Interviewer: The target is the CARD-like caspase of Singapore grouper iridovirus: MYTSNCMLKRRRTFIERSSESTVVGIIKRMQEIGVINRGEACEIMECNPTRADKARRIIDSVRKKGNCACTVFVREIMTMDQELAVLMELE

The starting nanobody is: QVQLQESGGGLVQAGGSLRLSCAASGGTSRVKVYGWFRQAPGKEREFVAASIVAIDVTYYADSVRGRFTISRDNAKNTVYLEMNSLKPEDTAVYYCAASNSFLEDIGDPDGYAFWGQGTQVTVSS

Predicted complex (target, then binder):
Amino acid sequence: MYTSNCMLKRRRTFIERSSESTVVGIIKRMQEIGVINRGEACEIMECNPTRADKARRIIDSVRKKGNCACTVFVREIMTMDQELAVLMELE
Amino acid sequence: QVQLQESGGGLVQAGGSLRLSCAASGGTSRVKVYGWFRQAPGKEREFVAASIVAIDVTYYADSVRGRFTISRDNAKNTVYLEMNSLKPEDTAVYYCAASNSFLEDIGDPDGYAFWGQGTQVTVSS
């Protein structure tokens, strides 16, 4: 189980070390799964010009949505980008 | 509007097994979480297990971990609770629940908008 606090500890690593493709991919996956809605996904993509800004917005949005959302986020990172998952110390 | 109907309850000896079913209908494409709760006489409704629909993630109360398994059949829109090594303490009315949102606390019944009518499970010693 990954809590909002667990995500807070890993926030900096995600923001600093994620690739553009992983950030865009995770935003799309979170919309597809329903963690964020279409409007939220569009706002993140359109109103945040840098990779780091998008990364910050998606992890903070997920953290605010609770422990279930955080668990989904982590599981998708582990599936999508194993190298990032290792850097973030995900199990 | 999501509708849930439990079945499979009954009387079983301690150490025995039961499988509960929860048939879901009515707008189920929006359901994000299915849960099982139980309520013994004179007690508050307590969390048993939950499953996130979009991915293969499950949660269990500590009291049932290793003995109970939640699963789903997407084709039948049915959620199952397989209960093994049953104890008299497991005696309760078991409820299926569903939520259209990802929950802050998967074990909080107040987060679930849809509920079945319940099925009685009685475990005799």

Designer: Every structure and outcome here is predicted, and none is measured.

Interviewer: What happens with the binder changes Lys32→Ser in CDR1 and Phe102→Met in CDR3?

Designer: The variant is predicted to bind worse, so the starting design stays. Neither can be placed reliably on the target, leaving no contacts to explain the difference.

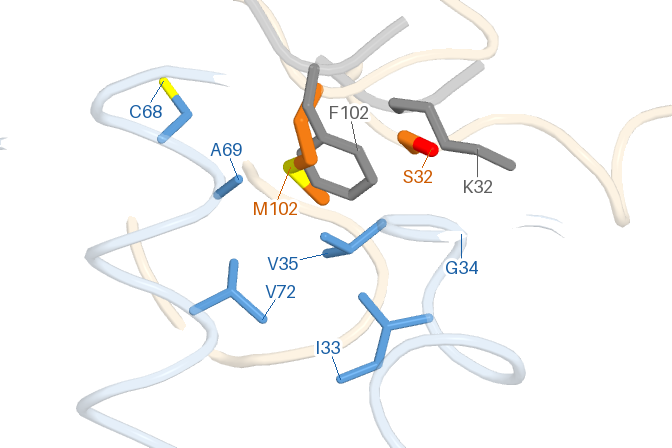
Lys32→Ser and Phe102→Met, with old side chains gray, new ones orange, and target residues including Ile33, Cys68 and Val72 blue. These views use one predicted model apiece and draw its polar contacts as dashes; the text goes by what most predictions agree on, which may be fewer bonds.

Interviewer: And Ala54→Phe, in CDR2?

Designer: This is also expected to be a weaker binder and is dropped. Its position on the target is uncertain, so the cause is unclear.

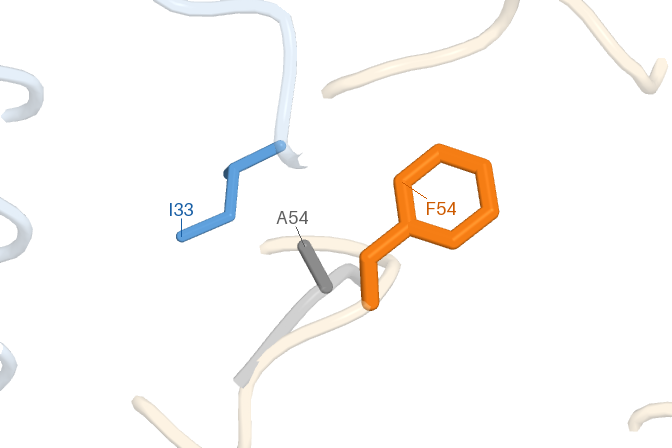
Ala54→Phe, shown with target Ile33.

Interviewer: What about Leu103→Val, in CDR3?

Designer: Predicted binding is about the same, so leucine stays. There is still no dependable binding arrangement to interpret.

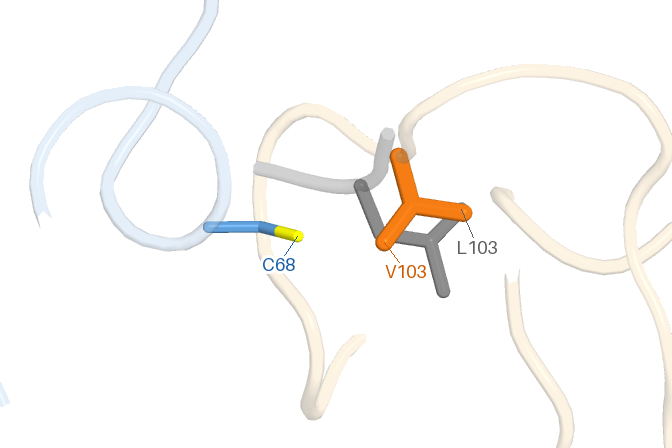
Leu103→Val, shown with target Cys68.

Interviewer: What does Phe102→Tyr do?

Designer: The modelled interaction gets stronger, making this the best design so far. The binder now has a defined placement, with Tyr102 against target Ile33, Gly34, Val35, Cys68 and Val72. Its added hydroxyl hydrogen-bonds to the backbone of target Ile33, which probably anchors the ring on this largely nonpolar patch.

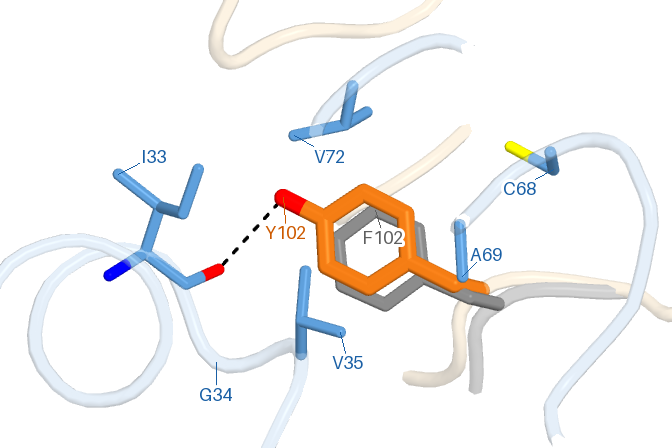
Phe102→Tyr among target Ile33, Gly34, Val35, Cys68 and Val72.

Interviewer: How does Tyr59→Phe fare, in CDR2?

Designer: It is predicted to bind about equally well, and tyrosine stays. Phenylalanine loses the hydrogen bond to target Thr71 but touches that residue, Cys68 and, as before, Met1. Binder Ile52, Ile55 and Val57 lose some contact, so gains and losses may cancel.

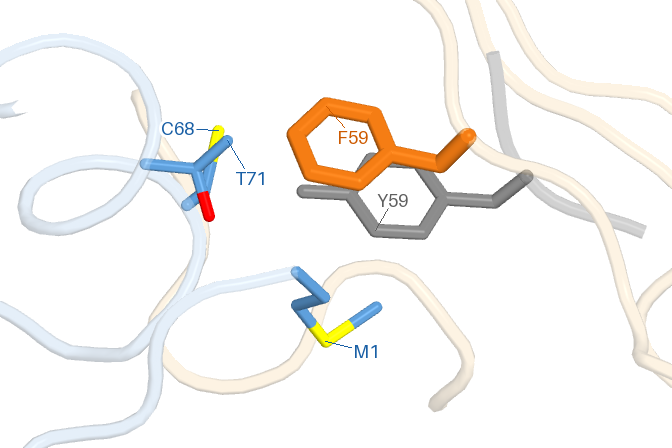
Tyr59→Phe beside target Met1, Cys68 and Thr71.

Interviewer: And Tyr102→Arg together with Leu103→Ala?

Designer: The pair is predicted to bind far worse and is discarded. The binder no longer settles into a reliable position. Leu103 only grazes target residues Lys65 to Cys68, so losing the tyrosine's ring and hydrogen bond seems the likelier cause, though this step cannot separate the changes.

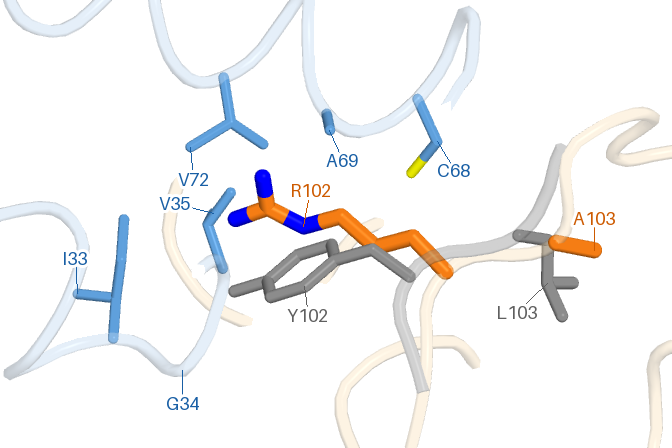
Tyr102→Arg and Leu103→Ala laid onto the earlier design's pose, with target Ile33, Cys68 and Val72.

Interviewer: What comes of Ile55→Val, in CDR2?

Designer: It is expected to be a stronger binder and is carried forward. Isoleucine rests against target Val72 and Arg75, while valine also meets Glu76. The smaller branched side chain may sit more snugly along that helix.

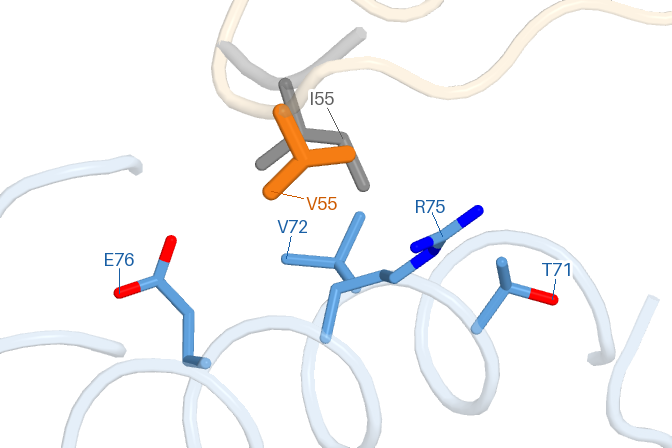
Ile55→Val beside target Thr71, Val72, Arg75 and Glu76.

Interviewer: What about Lys32→Trp?

Designer: The modelled interaction gets weaker, so lysine stays. Lysine brushes target Ile33 and Gly34, whereas tryptophan hydrogen-bonds to that isoleucine's backbone and touches target Cys68. Binder Tyr59 and Tyr102 gain contacts too, but Ile52 loses target Val72, and Val55 loses target Arg75 and Glu76. The bulky ring may tilt CDR2 away from the helix.

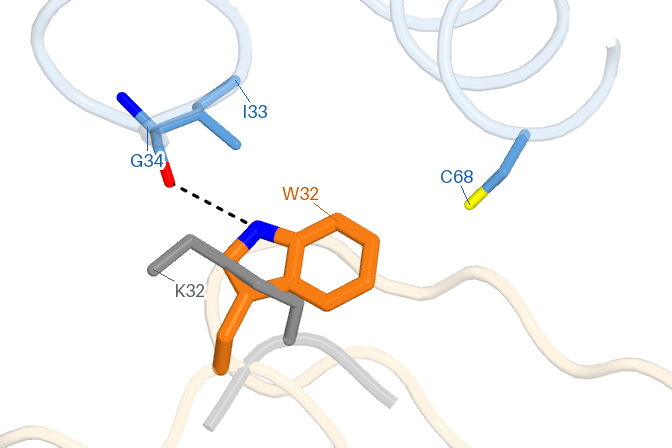
Lys32→Trp with target Ile33, Gly34 and Cys68.

Interviewer: And Tyr59→Ala?

Designer: Predicted binding hardly moves, and the change is not kept. Alanine gives up the contact with target Met1, and binder Ile52 leaves target Val72. Together with the phenylalanine result, this suggests Tyr59 contributes little.

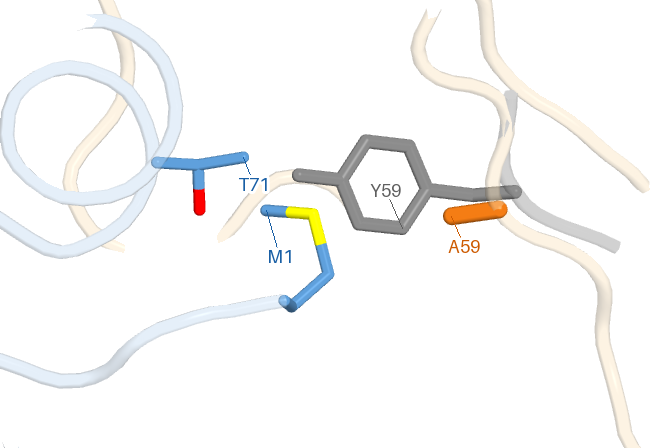
Tyr59→Ala with target Met1 and Thr71.

Interviewer: What happens with Val33→Ile in CDR1 and Asp56→Gly in CDR2?

Designer: This variant is predicted to bind better and becomes the best design so far. Binder Ile33 presses against target Cys68, which valine scarcely reaches, while Gly56 loses aspartate's faint contact with target Arg75. Binder Glu104 gains a hydrogen bond to the backbone of target Asn67, and binder Ile106 meets Cys68. Closer packing around that cysteine may be the reason, but neither change can be credited alone.

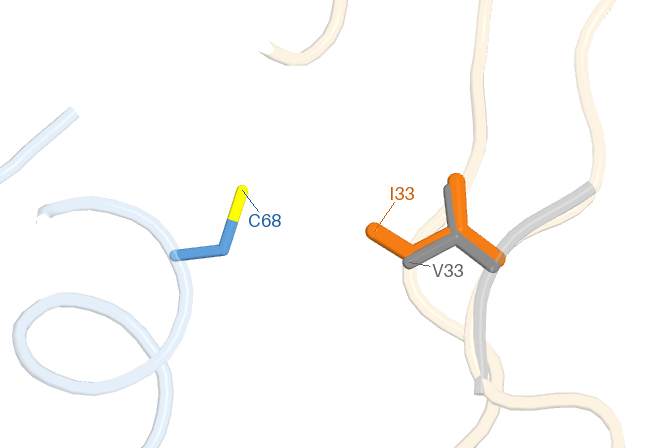
Binder Val33→Ile beside target Cys68.

Interviewer: How about Val55→Ile with Ile106→Glu in CDR3?

Designer: That is expected to be a much weaker binder, so both are dropped. Position 55 loses target Glu76, undoing its earlier gain. Ile106 lies against target Met1 and Cys68, whereas glutamate only skims Cys68. A charge probably suits those sulfur-containing side chains poorly, and both changes may contribute.

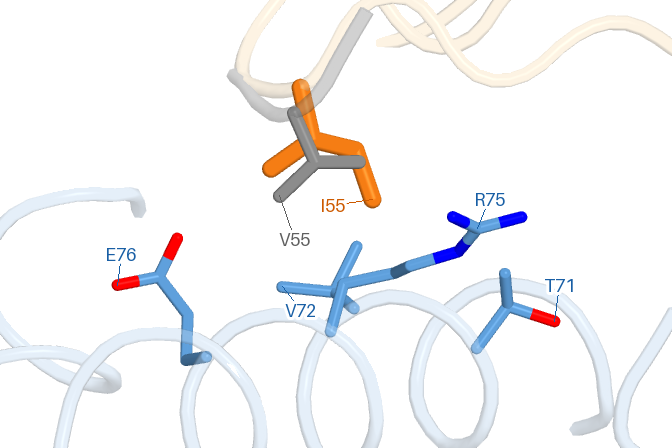
Val55→Ile beside target Thr71, Val72, Arg75 and Glu76.

Interviewer: What does Asn100→Arg do, in CDR3?

Designer: The modelled interaction is essentially unchanged, and asparagine stays. Neither side chain holds a lasting contact with the target. Elsewhere, binder Ile52 gains target Thr71, while Glu104 loses its bond to the backbone of target Asn67.

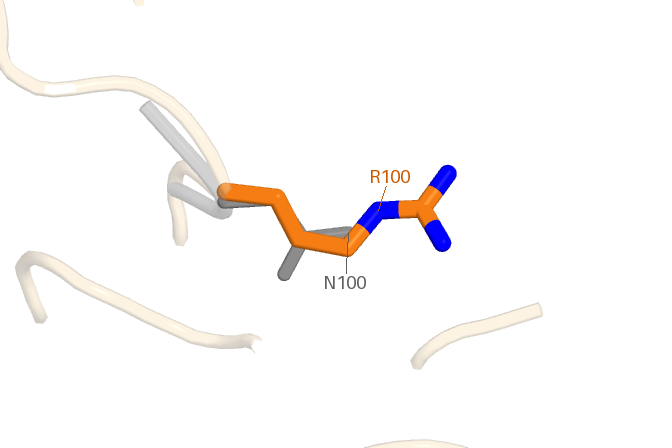
Asn100→Arg, with no target residue near enough to draw.

Interviewer: And Tyr102→Phe?

Designer: It is predicted to bind far worse, so tyrosine is retained. The ring still meets target Val35, Cys68 and Val72, but its hydrogen bond to the backbone of target Ile33 is gone. Binder Lys32 bonds there instead, apparently without compensating. Target Cys68 also loses its contact with binder Ile33 and its backbone bond with Leu103. Only the hydroxyl differs, which suggests it positions the surrounding interface.

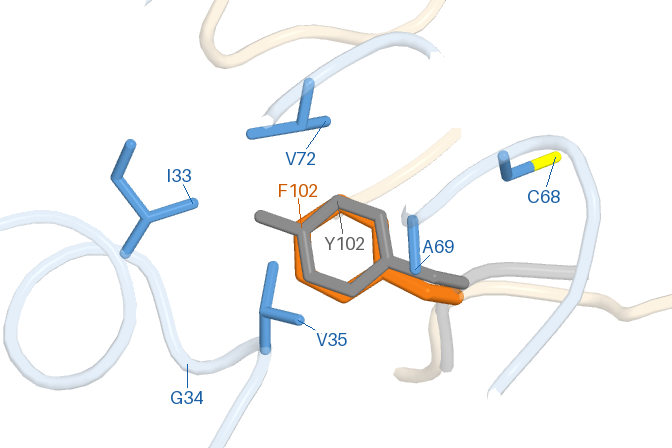
Tyr102→Phe among target Ile33, Gly34, Val35, Cys68 and Val72.

Interviewer: What about Tyr102→Asn plus Glu104→Leu?

Designer: The modelled interaction gets much weaker, and neither is kept. No trustworthy placement remains. Asparagine lacks tyrosine's ring and reach, and leucine's side chain cannot reproduce glutamate's hydrogen bonds to target Asn67, so either loss could matter.

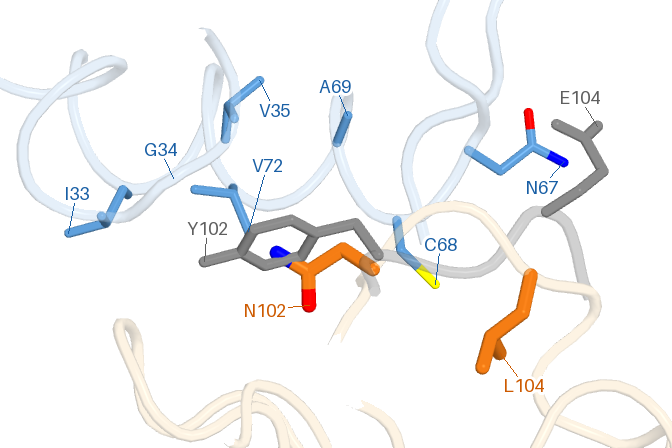
Tyr102→Asn and Glu104→Leu laid onto the earlier design's pose, with target Ile33, Asn67 and Cys68.

Interviewer: How does Lys32→Val fare?

Designer: It is expected to be a weaker binder and is set aside. Lysine now lies against target Gly34, whereas valine just brushes target Ile33, and binder Ile106 loses target Met1. Given the tryptophan result, a long, slender, flexible side chain may fit best.

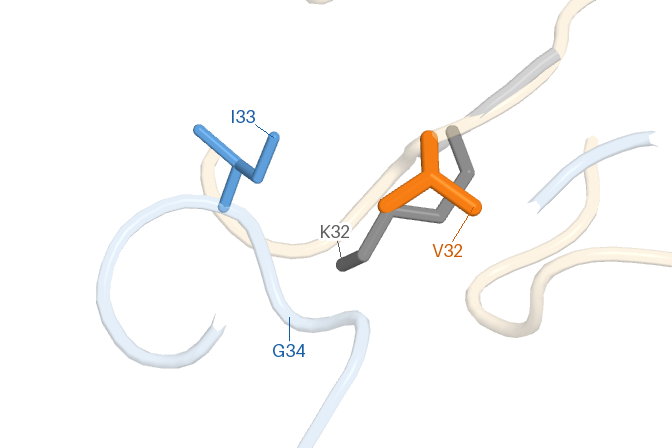
Lys32→Val with target Ile33 and Gly34.

Interviewer: And Ser101→Asp with Glu104→Asn, both in CDR3?

Designer: The pair is predicted to bind better, and both are kept. Like glutamate, Asn104 hydrogen-bonds to the side chain and backbone of target Asn67, but it also nestles against that residue and bonds to it through its own backbone. Position 101 makes no stable contact either way, and binder Ile52 loses target Val72. The shorter amide plausibly fits Asn67 more closely, although its effect is not isolated.

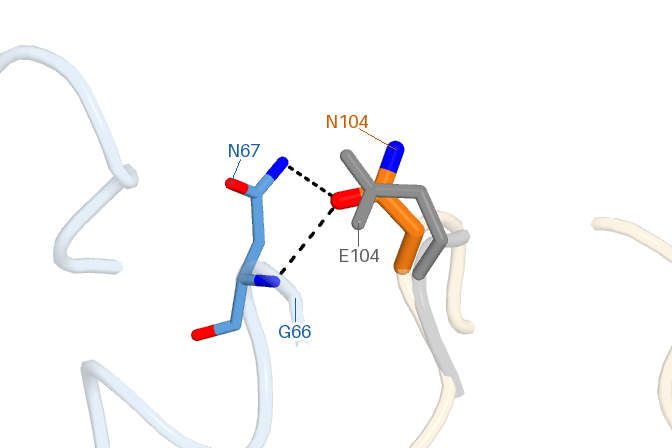
Glu104→Asn beside target Gly66 and Asn67.

Interviewer: What comes of Asn104→Ser with Ile106→His?

Designer: This is expected to be a far weaker binder and is not adopted. Ser104 keeps only the bond from its own backbone to target Asn67, and His106 touches target Met1 but loses Cys68. Either loss could be responsible, and both occur even as binder Ile52 regains target Val72.

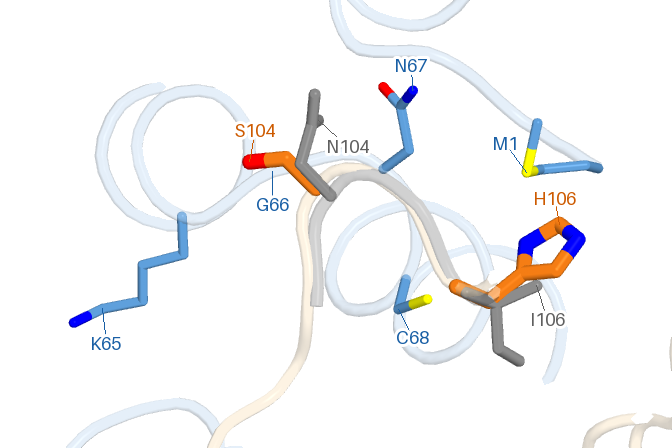
Asn104→Ser and Ile106→His with target Met1, Asn67 and Cys68.

Interviewer: Which design is best overall?

Designer: The one carrying Val33→Ile, Ile55→Val, Asp56→Gly, Ser101→Asp, Phe102→Tyr and Glu104→Asn. It is predicted to bind far better than the start, with a confidently modelled interface: QVQLQESGGGLVQAGGSLRLSCAASGGTSRVKIYGWFRQAPGKEREFVAASIVAVGVTYYADSVRGRFTISRDNAKNTVYLEMNSLKPEDTAVYYCAASNDYLNDIGDPDGYAFWGQGTQVTVSS

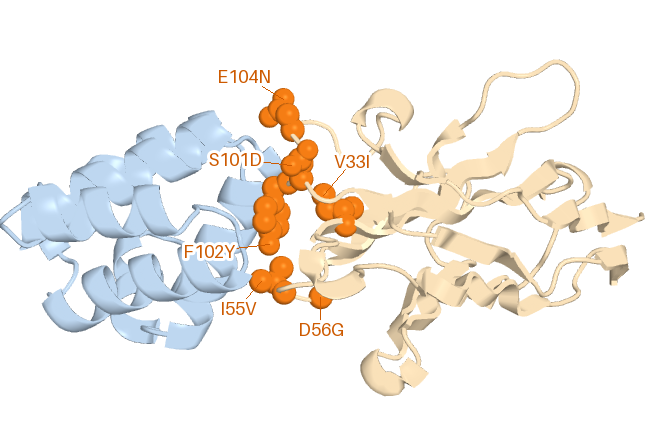
The final complex, with the target pale blue, the binder pale orange and side chains that differ from the start as orange spheres.

Interviewer: What does this target want from a binder?

Designer: Above all, the predictions favor tyrosine at binder position 102, its ring covering target Gly34, Val35, Cys68, Ala69 and Val72 and its hydroxyl bonding to the backbone of target Ile33. Around target Cys68, the favored design has nonpolar isoleucines at 33, 52 and 106 and a backbone bond from Leu103. It also places a small branched valine at 55 against the helix, a slender lysine at 32 by target Gly34, and a hydrogen-bonding asparagine at 104 by target Asn67. Support for binder positions 33, 104 and 106 comes from paired changes, and for 52 from contacts alone.

Positions 59 and 100 appear tolerant. The predictions argue against replacing Tyr102, even with phenylalanine, against bulky or short side chains at 32, and, more tentatively, against charged or polar residues at 106 or giving up side-chain hydrogen bonds at 104.